Interviewer: The starting design is a nanobody against a DUF1318 domain-containing protein from Enterobacterales.

The target sequence is: MKAIYAGITAFFLLFSSASWALTLQDAKRQGLVGETLSGYLAPVNESAQAKEFADKINQARLEQYKKVAEQNGLRTEDVAKMAGKKLIDRAPSGEYVKGINGLWLKK

The starting nanobody is: DVQLVESGGGLVQPGGSLRLSCAASESSSDVSEMAWYRQGPGEQRELVAVINFLDNAKYADSVKGRFTISRDNAKNMVYLLMSNLRPEDTAVYYCNRKNGSPWGQGTQVTVSS

Computed backbone of the complex, before any changes:
């Protein structure tokens, strides 16, 4: 009877769904993704999680870059590069940025 | 799911100043436009100020020259510095991504005459 109860308790722990509400701030702090000069996030490692997260954010970024480009008579790519410079310059200590040489630098 | 926490409101005299703060749980380091809105009693929510990721700002005519929007991406904060406040500035102030949802609780600003 106690062994069955203990198994049920462990069973509940195994079925607990953890929230995976990973924020952009957390992803950058953990070194999952980093800023690049292009204005888009890149995976710091090649994990599927990092790639999927970066793709989601980059789709939203692309829409914002297009909007600003249209409003200002600029090319979307140029707006993205301007954003990338600002994001790299402002990245706090401990976050990864991809330098002009294509290598990751931990700030 | 963005959480937005507005603060810094209060009771001030006409001509006074307040600085409102907005803490966003997500994407203040994102490239989205961030905005301040306000809603007076019995009125619809109106856009007050917007700032883009290049730090260019635009203002409603009613607040130009008196209000300044700014942001600090390292702290995930957006600010609204309000000066020379008038009774008609009395409202609940909200921050959000421009055209975003959901809304936070807002922060009450009351300018007593």

How does it sit on the target?

Designer: Every structure and binding effect here is a computer prediction, not a measurement. Numbering runs sequentially along each chain, without an antibody scheme. The nanobody lays its CDR1 and CDR2 loops across a helical surface. In CDR1, D30 touches target L24 and forms a salt bridge with R61, V31 rests on target R61, Q64 and Y65, and E33 pairs with target K67. In CDR2, F53 covers target Y65, V68, V79 and A83, L54 meets target M82 and K86, and D55 pairs with target R90. Framework N76 hydrogen-bonds to target Q25.

Interviewer: The first trial is S29A+D55E. What happens?

Designer: Binder S29 only grazes target L24, K28, R61 and L87, while D55 has its salt bridge to R90. The variant ranks worse than the parent sequence, meaning the best design so far. It has no reliable predicted placement. Glutamate keeps the charge but reaches farther, which may spoil the pairing, though the lost serine hydroxyl could also matter.

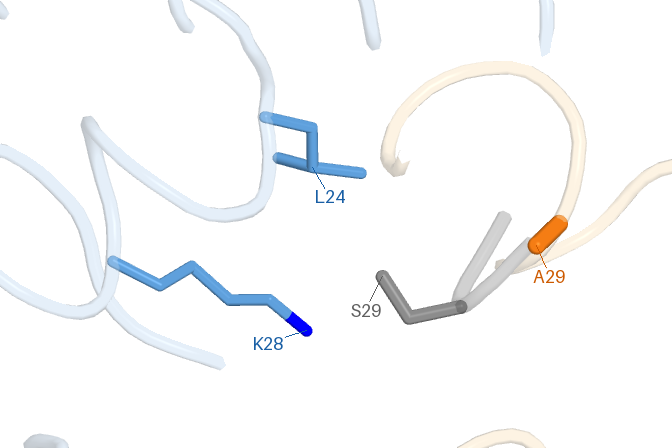
S29A is overlaid on the parent's pose, with the old side chain gray, the new one orange, and target L24 and K28 blue. These views use one predicted model apiece and draw its polar contacts as dashes; the description keeps to bonds found in a majority of the models.

Interviewer: What about E33I+L54E?

Designer: Binder E33 pairs with target K67, and L54 lies against target M82 and K86. This combination scores below the parent sequence, and its position on the target is uncertain. One change removes a salt bridge and the other puts a charge beside a greasy methionine, so either could be responsible.

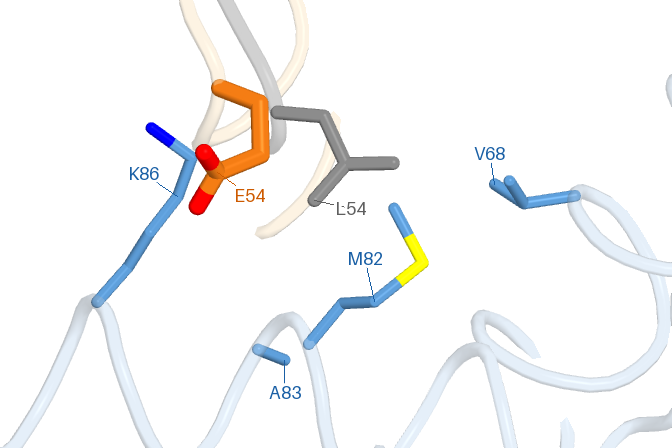
L54E is overlaid on the parent's pose near target V68, M82, A83 and K86.

Interviewer: And N56M alone?

Designer: Binder N56, in CDR2, has no lasting contact with the target. The change is predicted to be advantageous, and it joins the parent sequence. M56 now rests against target N72, so the longer, flexible side chain probably extends the edge of the interface.

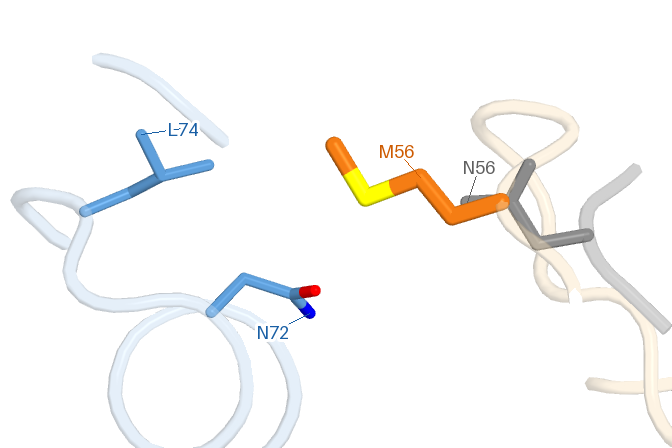
N56M is shown with target N72 and L74.

Interviewer: How does L54M+D55E fare?

Designer: Binder L54 still touches target M82 and K86, and in this parent D55 pairs with K86. The variant ranks far worse, with no dependable pose. Both changes preserve the general chemistry while lengthening the side chain, which suggests that shape matters in this part of CDR2.

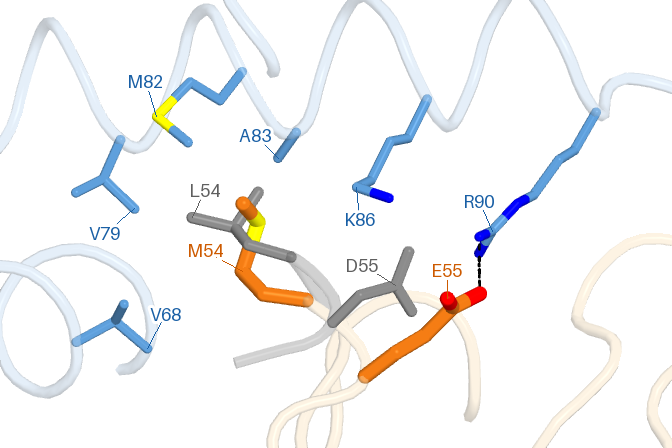
L54M+D55E is shown with target V68, V79, M82, A83, K86 and R90.

Interviewer: What does V31K+M56F do?

Designer: Binder V31 sits against target R61, Q64 and Y65, and M56 against N72. The pair is predicted to be severely damaging, and no clear binding arrangement emerges. Lysine would bring a long, positive side chain next to target R61, a plausible source of repulsion. The rigid ring at 56 may also fit less well than methionine.

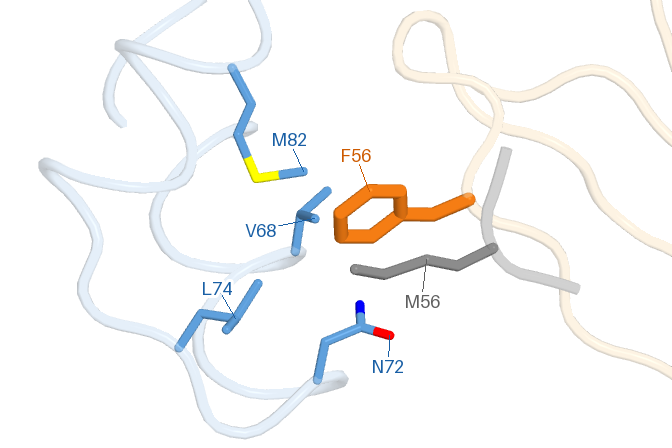
M56F appears beside target V68, N72, L74 and M82.

Interviewer: Next is S29E+L54N.

Designer: Here binder S29 leans on target L24, and L54 on M82 and K86. The result scores far below the parent sequence and cannot be placed with confidence. Asparagine probably gives up leucine's hydrophobic contact, but its effect cannot be separated from that of the glutamate.

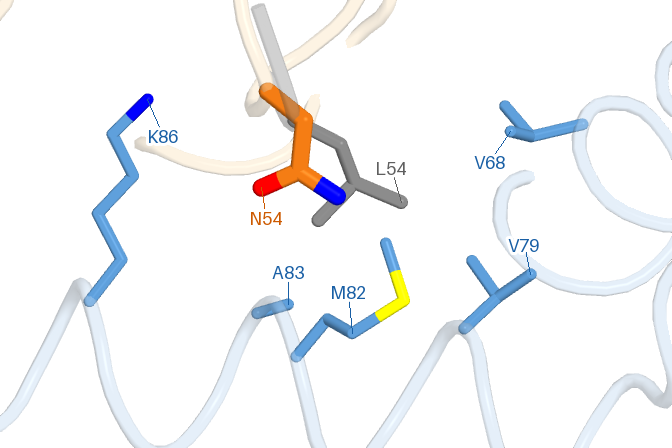
L54N is shown among target V68, V79, M82, A83 and K86.

Interviewer: What about two neighbours in CDR1, S29Y+D30N?

Designer: Binder S29 contacts target L24, which D30 now only brushes. This trial ranks far worse and leaves the pose unresolved. Tyrosine may be too bulky there, and removing an acid near a positively charged surface could add to the cost.

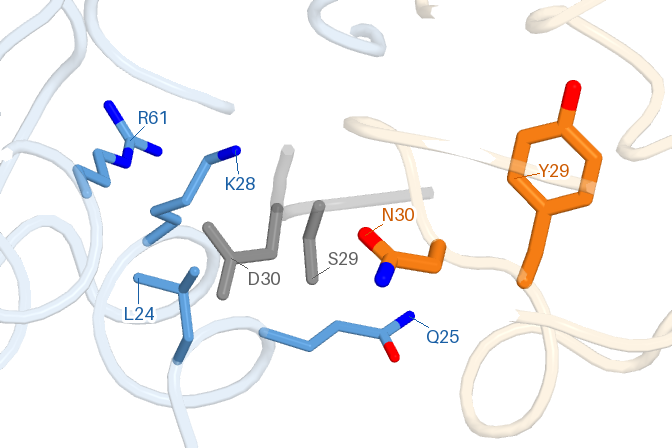
S29Y+D30N is laid onto the parent's pose beside target L24, Q25, K28 and R61.

Interviewer: How does F53M+N99G compare?

Designer: Binder F53 covers target Y65, V68, V79 and A83, whereas N99, in CDR3, makes no consistent contact. The variant scores above the parent sequence, and both changes carry forward. M53 lies against target Q64, Y65 and V68, and G99 also lacks a steady partner. Elsewhere, binder D30 gains contact with target L87, and binder L54 with target A83. A flexible methionine may let the loops settle differently, although the glycine could contribute indirectly.

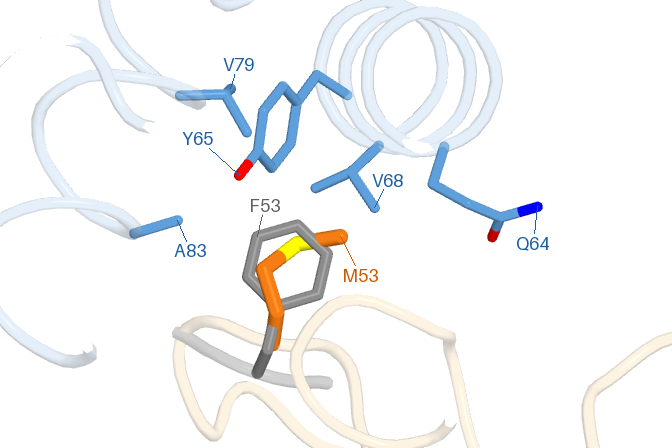
F53M is shown with target Q64, Y65, V68, V79 and A83.

Interviewer: And E33R+M56S on that background?

Designer: Binder E33 now touches target V68, while M56 stays on N72. Together the changes are predicted to be strongly damaging, with no trustworthy placement. Arginine reverses the charge near target K67, and serine is probably too short to keep methionine's contact.

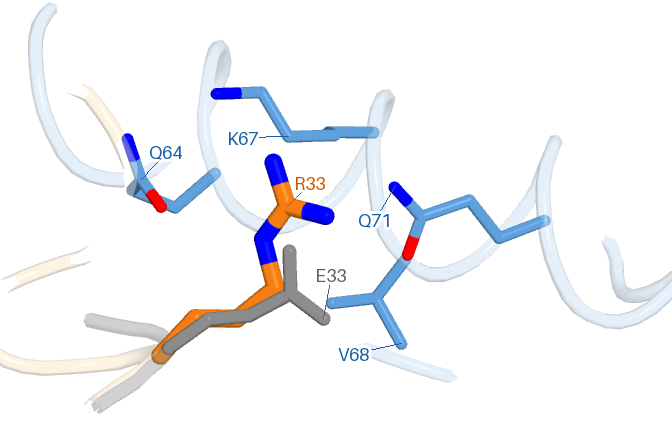
E33R is overlaid on the parent's pose near target Q64, K67, V68 and Q71.

Interviewer: What happens with S27G+L54N?

Designer: Binder S27 skims target L24 and Q25, and L54 sits on M82, A83 and K86. The design ranks far worse, and its pose is uncertain. Both variants containing L54N have fallen a long way, which points toward a need for a hydrophobic residue at 54. Neither isolates it, though, and glycine could loosen CDR1.

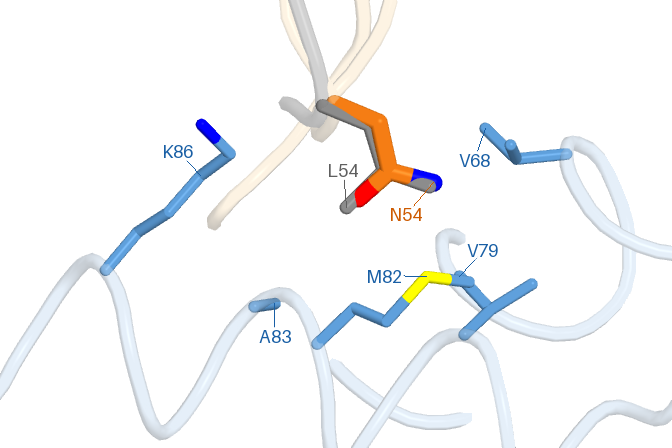
L54N is laid onto the parent's pose among target V68, V79, M82, A83 and K86.

Interviewer: What about E26P+K98F?

Designer: Binder E26 rests on target T23, and K98, in CDR3, makes glancing contact with Q71. This one scores far below the parent sequence, without a reliable pose. Those modest contacts do not explain so large a drop. Proline might distort the start of CDR1.

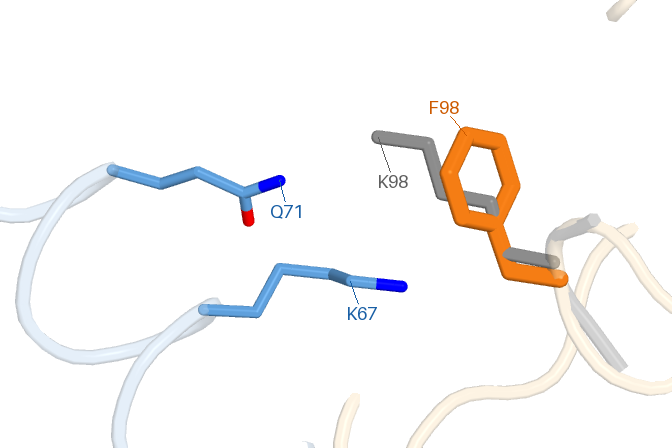
K98F is overlaid on the parent's pose beside target K67 and Q71.

Interviewer: Next is S29D+L54F.

Designer: Binder S29 has no steady partner in this parent, and L54 contacts target M82, A83 and K86. The variant ranks better and becomes the parent sequence. D29 touches target L24 and forms a salt bridge with R61, while F54 spreads over target V68, V79, M82 and A83. The ring plausibly fills that hydrophobic patch as the short acid secures CDR1, but neither can take sole credit.

The surroundings shift too. Binder E26 gains a salt bridge to target R29, and binder S27 and E33 meet target T23 and Q64, respectively. Binder D30 leaves target L87, and binder M53 leaves target Q64 and Y65.

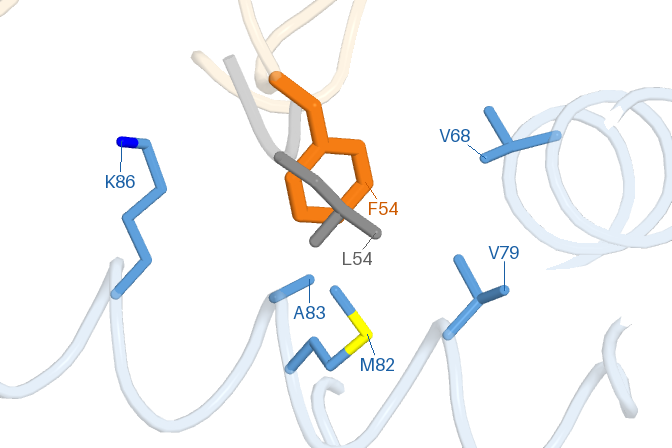
L54F is shown with target V68, V79, M82, A83 and K86.

Interviewer: What does D30F+K98P do?

Designer: Binder D30 now pairs with target R90, and K98 sits close to target K67, another positive charge. The changes are predicted to be advantageous, and both are kept. F30 lies against target K86, L87 and R90, while P98 has no stable contact. Target K86 gains a backbone hydrogen bond with binder M53 and a salt bridge with binder D55, though framework N73 loses its packing against target R90. Lysine and arginine have long hydrocarbon stems, which may combine with L87 to seat the ring. Removing the repulsion at 98 may help as well.

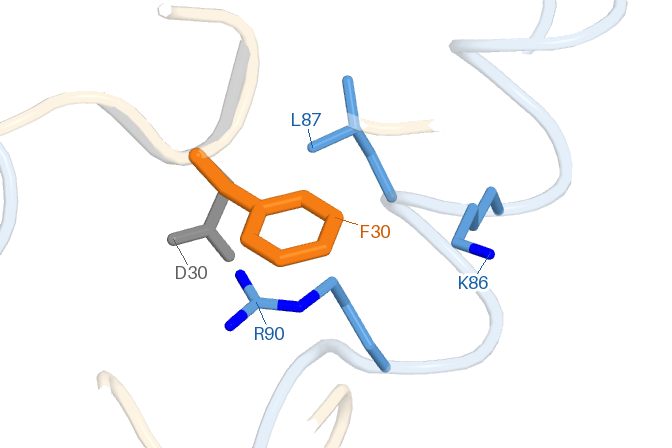
D30F appears beside target K86, L87 and R90.

Interviewer: How does D29L+V31F fare?

Designer: Binder D29 touches target L24 and pairs with R61, and V31 nestles among target R61, Q64, Y65 and L87. The variant ranks far worse and has no convincing placement. Leucine cannot make the salt bridge, and phenylalanine may overfill the space that valine occupies.

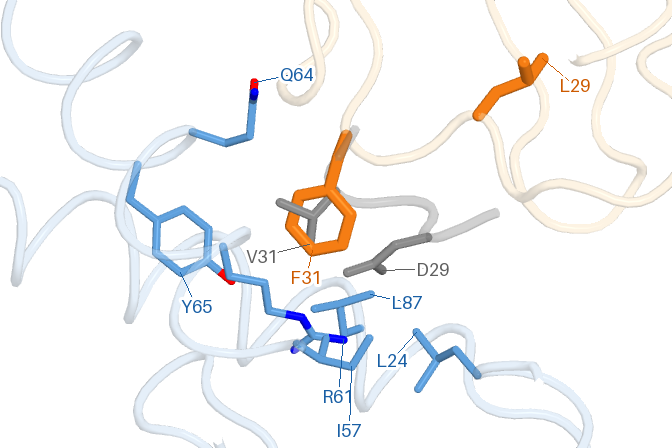
D29L+V31F is shown with target L24, I57, R61, Q64, Y65 and L87.

Interviewer: And E26D+V31Y?

Designer: Binder E26 touches target Q25 and pairs with R29, while lying near the target's negatively charged D26. Binder V31 has the same neighbours as before. The pair is predicted to be heavily damaging, and the pose is again unresolved. Lysine, phenylalanine and tyrosine at 31 all accompany large losses, so that site probably needs a small residue, although each comes with a second change.

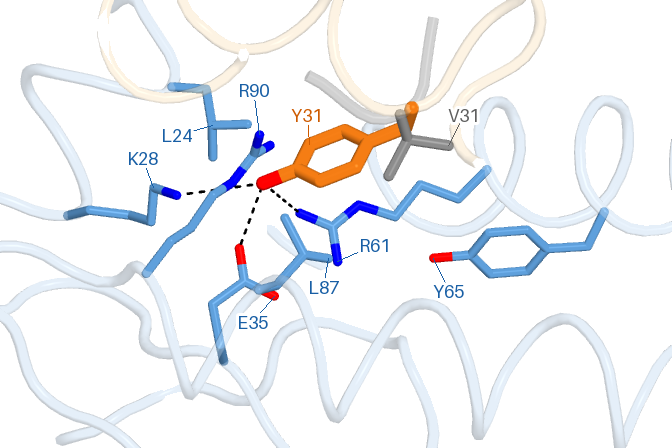
V31Y is shown with target L24, K28, E35, R61, Y65, L87 and R90.

Interviewer: D29S+F30D restores two starting residues. What follows?

Designer: Binder D29 engages target L24 and R61, and F30 covers target K86, L87 and R90. The reversion scores far below the parent sequence. S29 holds no steady contact. D30 forms salt bridges with target K28 and R61 and a backbone hydrogen bond with R90, but also approaches the target's acidic E35. Binder E26 moves away from target D26 and R29, binder M53 loses its hydrogen bond to target K86, and binder E33 gains packing against target K67. The new salt bridges apparently cannot replace an acid at 29 together with a ring at 30.

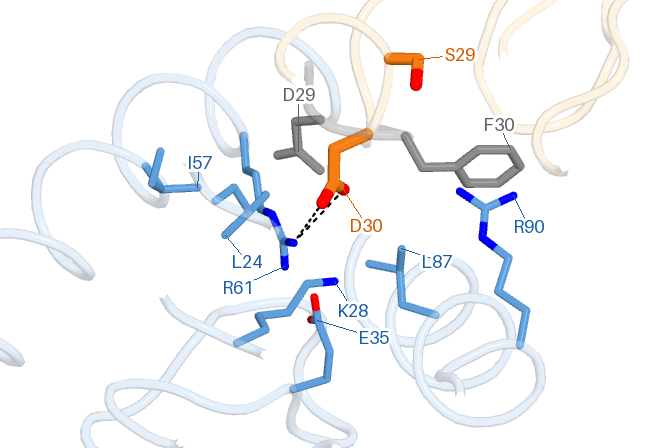
D29S+F30D is shown with target L24, K28, E35, I57, R61, L87 and R90.

Interviewer: What about E26G alone?

Designer: Binder E26 contacts target Q25, with attraction to R29 and a like charge nearby in target D26. The change is predicted to be tolerated, ranking about level, and the parent sequence stays as it is. G26 only grazes target T23 and Q25. The lost attraction and repulsion may cancel, or this edge may simply contribute little.

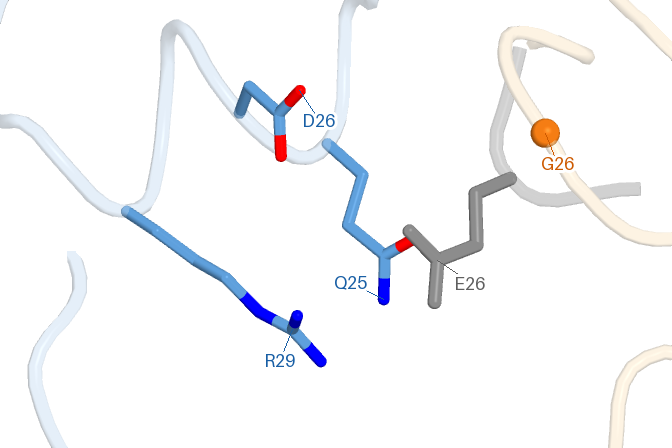
E26G appears beside target Q25, D26 and R29.

Interviewer: How does M53L+F54D compare?

Designer: Binder M53 lies on target A83, K86 and L87, with its backbone hydrogen bond to K86. Binder F54 covers target V68, V79, M82 and A83. The variant ranks far worse, with no dependable placement. Burying aspartate in that hydrophobic patch would probably be costly, and the branched leucine may fit differently from methionine.

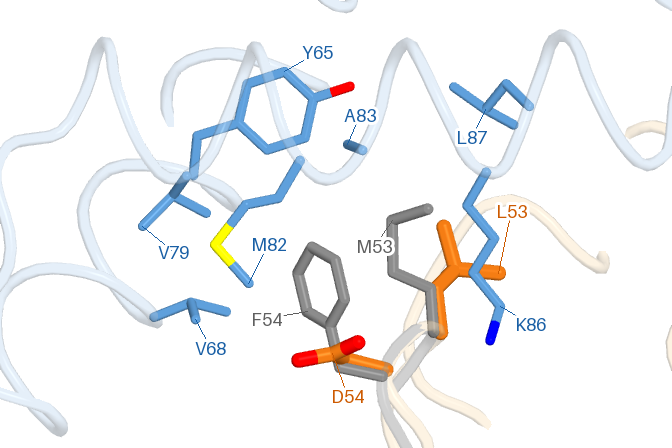
M53L+F54D is overlaid on the parent's pose with target Y65, V68, V79, M82, A83, K86 and L87.

Interviewer: And F30S+F54M?

Designer: Binder F30 rests on target K86, L87 and R90, and F54 on the patch around target V79. Replacing both rings is predicted to be severely damaging. S30 just brushes target L87, and M54 keeps only M82. Binder S27, V31 and M53 lose packing against target T23, L87 and K86, respectively, while binder E26, D29 and E33 gain it against T23, R61 and K67. Those gains seem too little to offset the lost aromatic coverage.

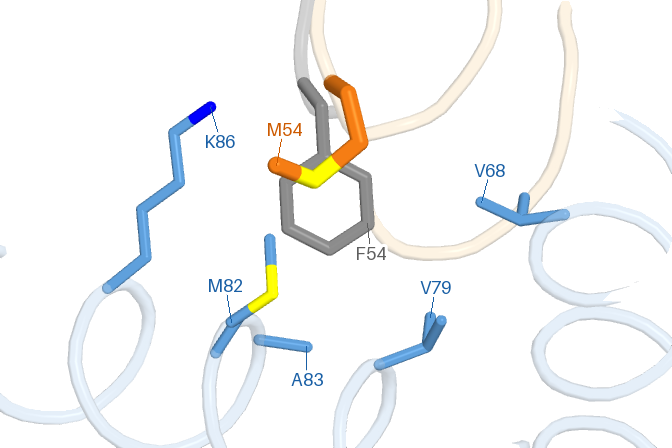
F54M is shown with target V68, V79, M82, A83 and K86.

Interviewer: Which design is best overall?

Designer: It carries S29D+D30F+F53M+L54F+N56M+K98P+N99G. It ranks far better than the start, and its interface is predicted with confidence.

Its sequence is: DVQLVESGGGLVQPGGSLRLSCAASESSDFVSEMAWYRQGPGEQRELVAVINMFDMAKYADSVKGRFTISRDNAKNMVYLLMSNLRPEDTAVYYCNRPGGSPWGQGTQVTVSS

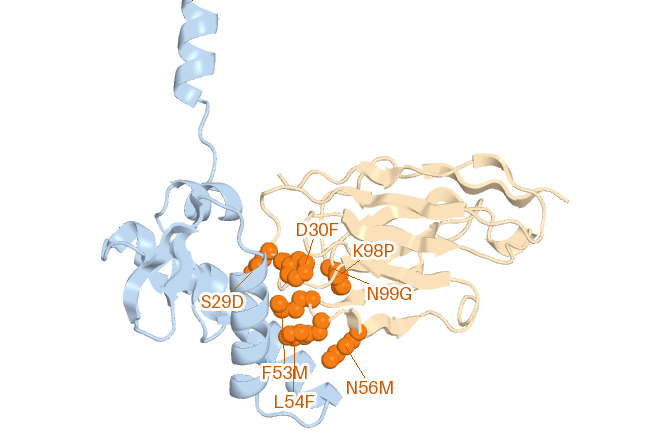
The final complex shows the target in pale blue and the binder in pale orange, with side chains that differ from the start as orange spheres.

Interviewer: What does this target want from a binder?

Designer: The predictions favor a hydrophobic centre built from CDR1 and CDR2, with acids around it. Binder position 54 suits an aromatic ring over target V68, V79, M82 and A83, and position 30 suits another against target K86, L87 and R90. A small valine at 31 fits by target R61 and Y65, while flexible methionines at 53 and 56 reach target A83 to L87 and N72, respectively. Around them, binder D29, E33 and D55 pair with target R61, K67 and K86. The acid at binder position 26 appears dispensable.

Most changes come in pairs, so these individual preferences are inferences, and only N56M shows a gain by itself. With that limit, the predictions favor avoiding large residues at 31, bulky hydrophobic ones at 29, loss of the acid at 33, small polar replacements for the ring at 30, and polar residues, acids or even methionine at 54.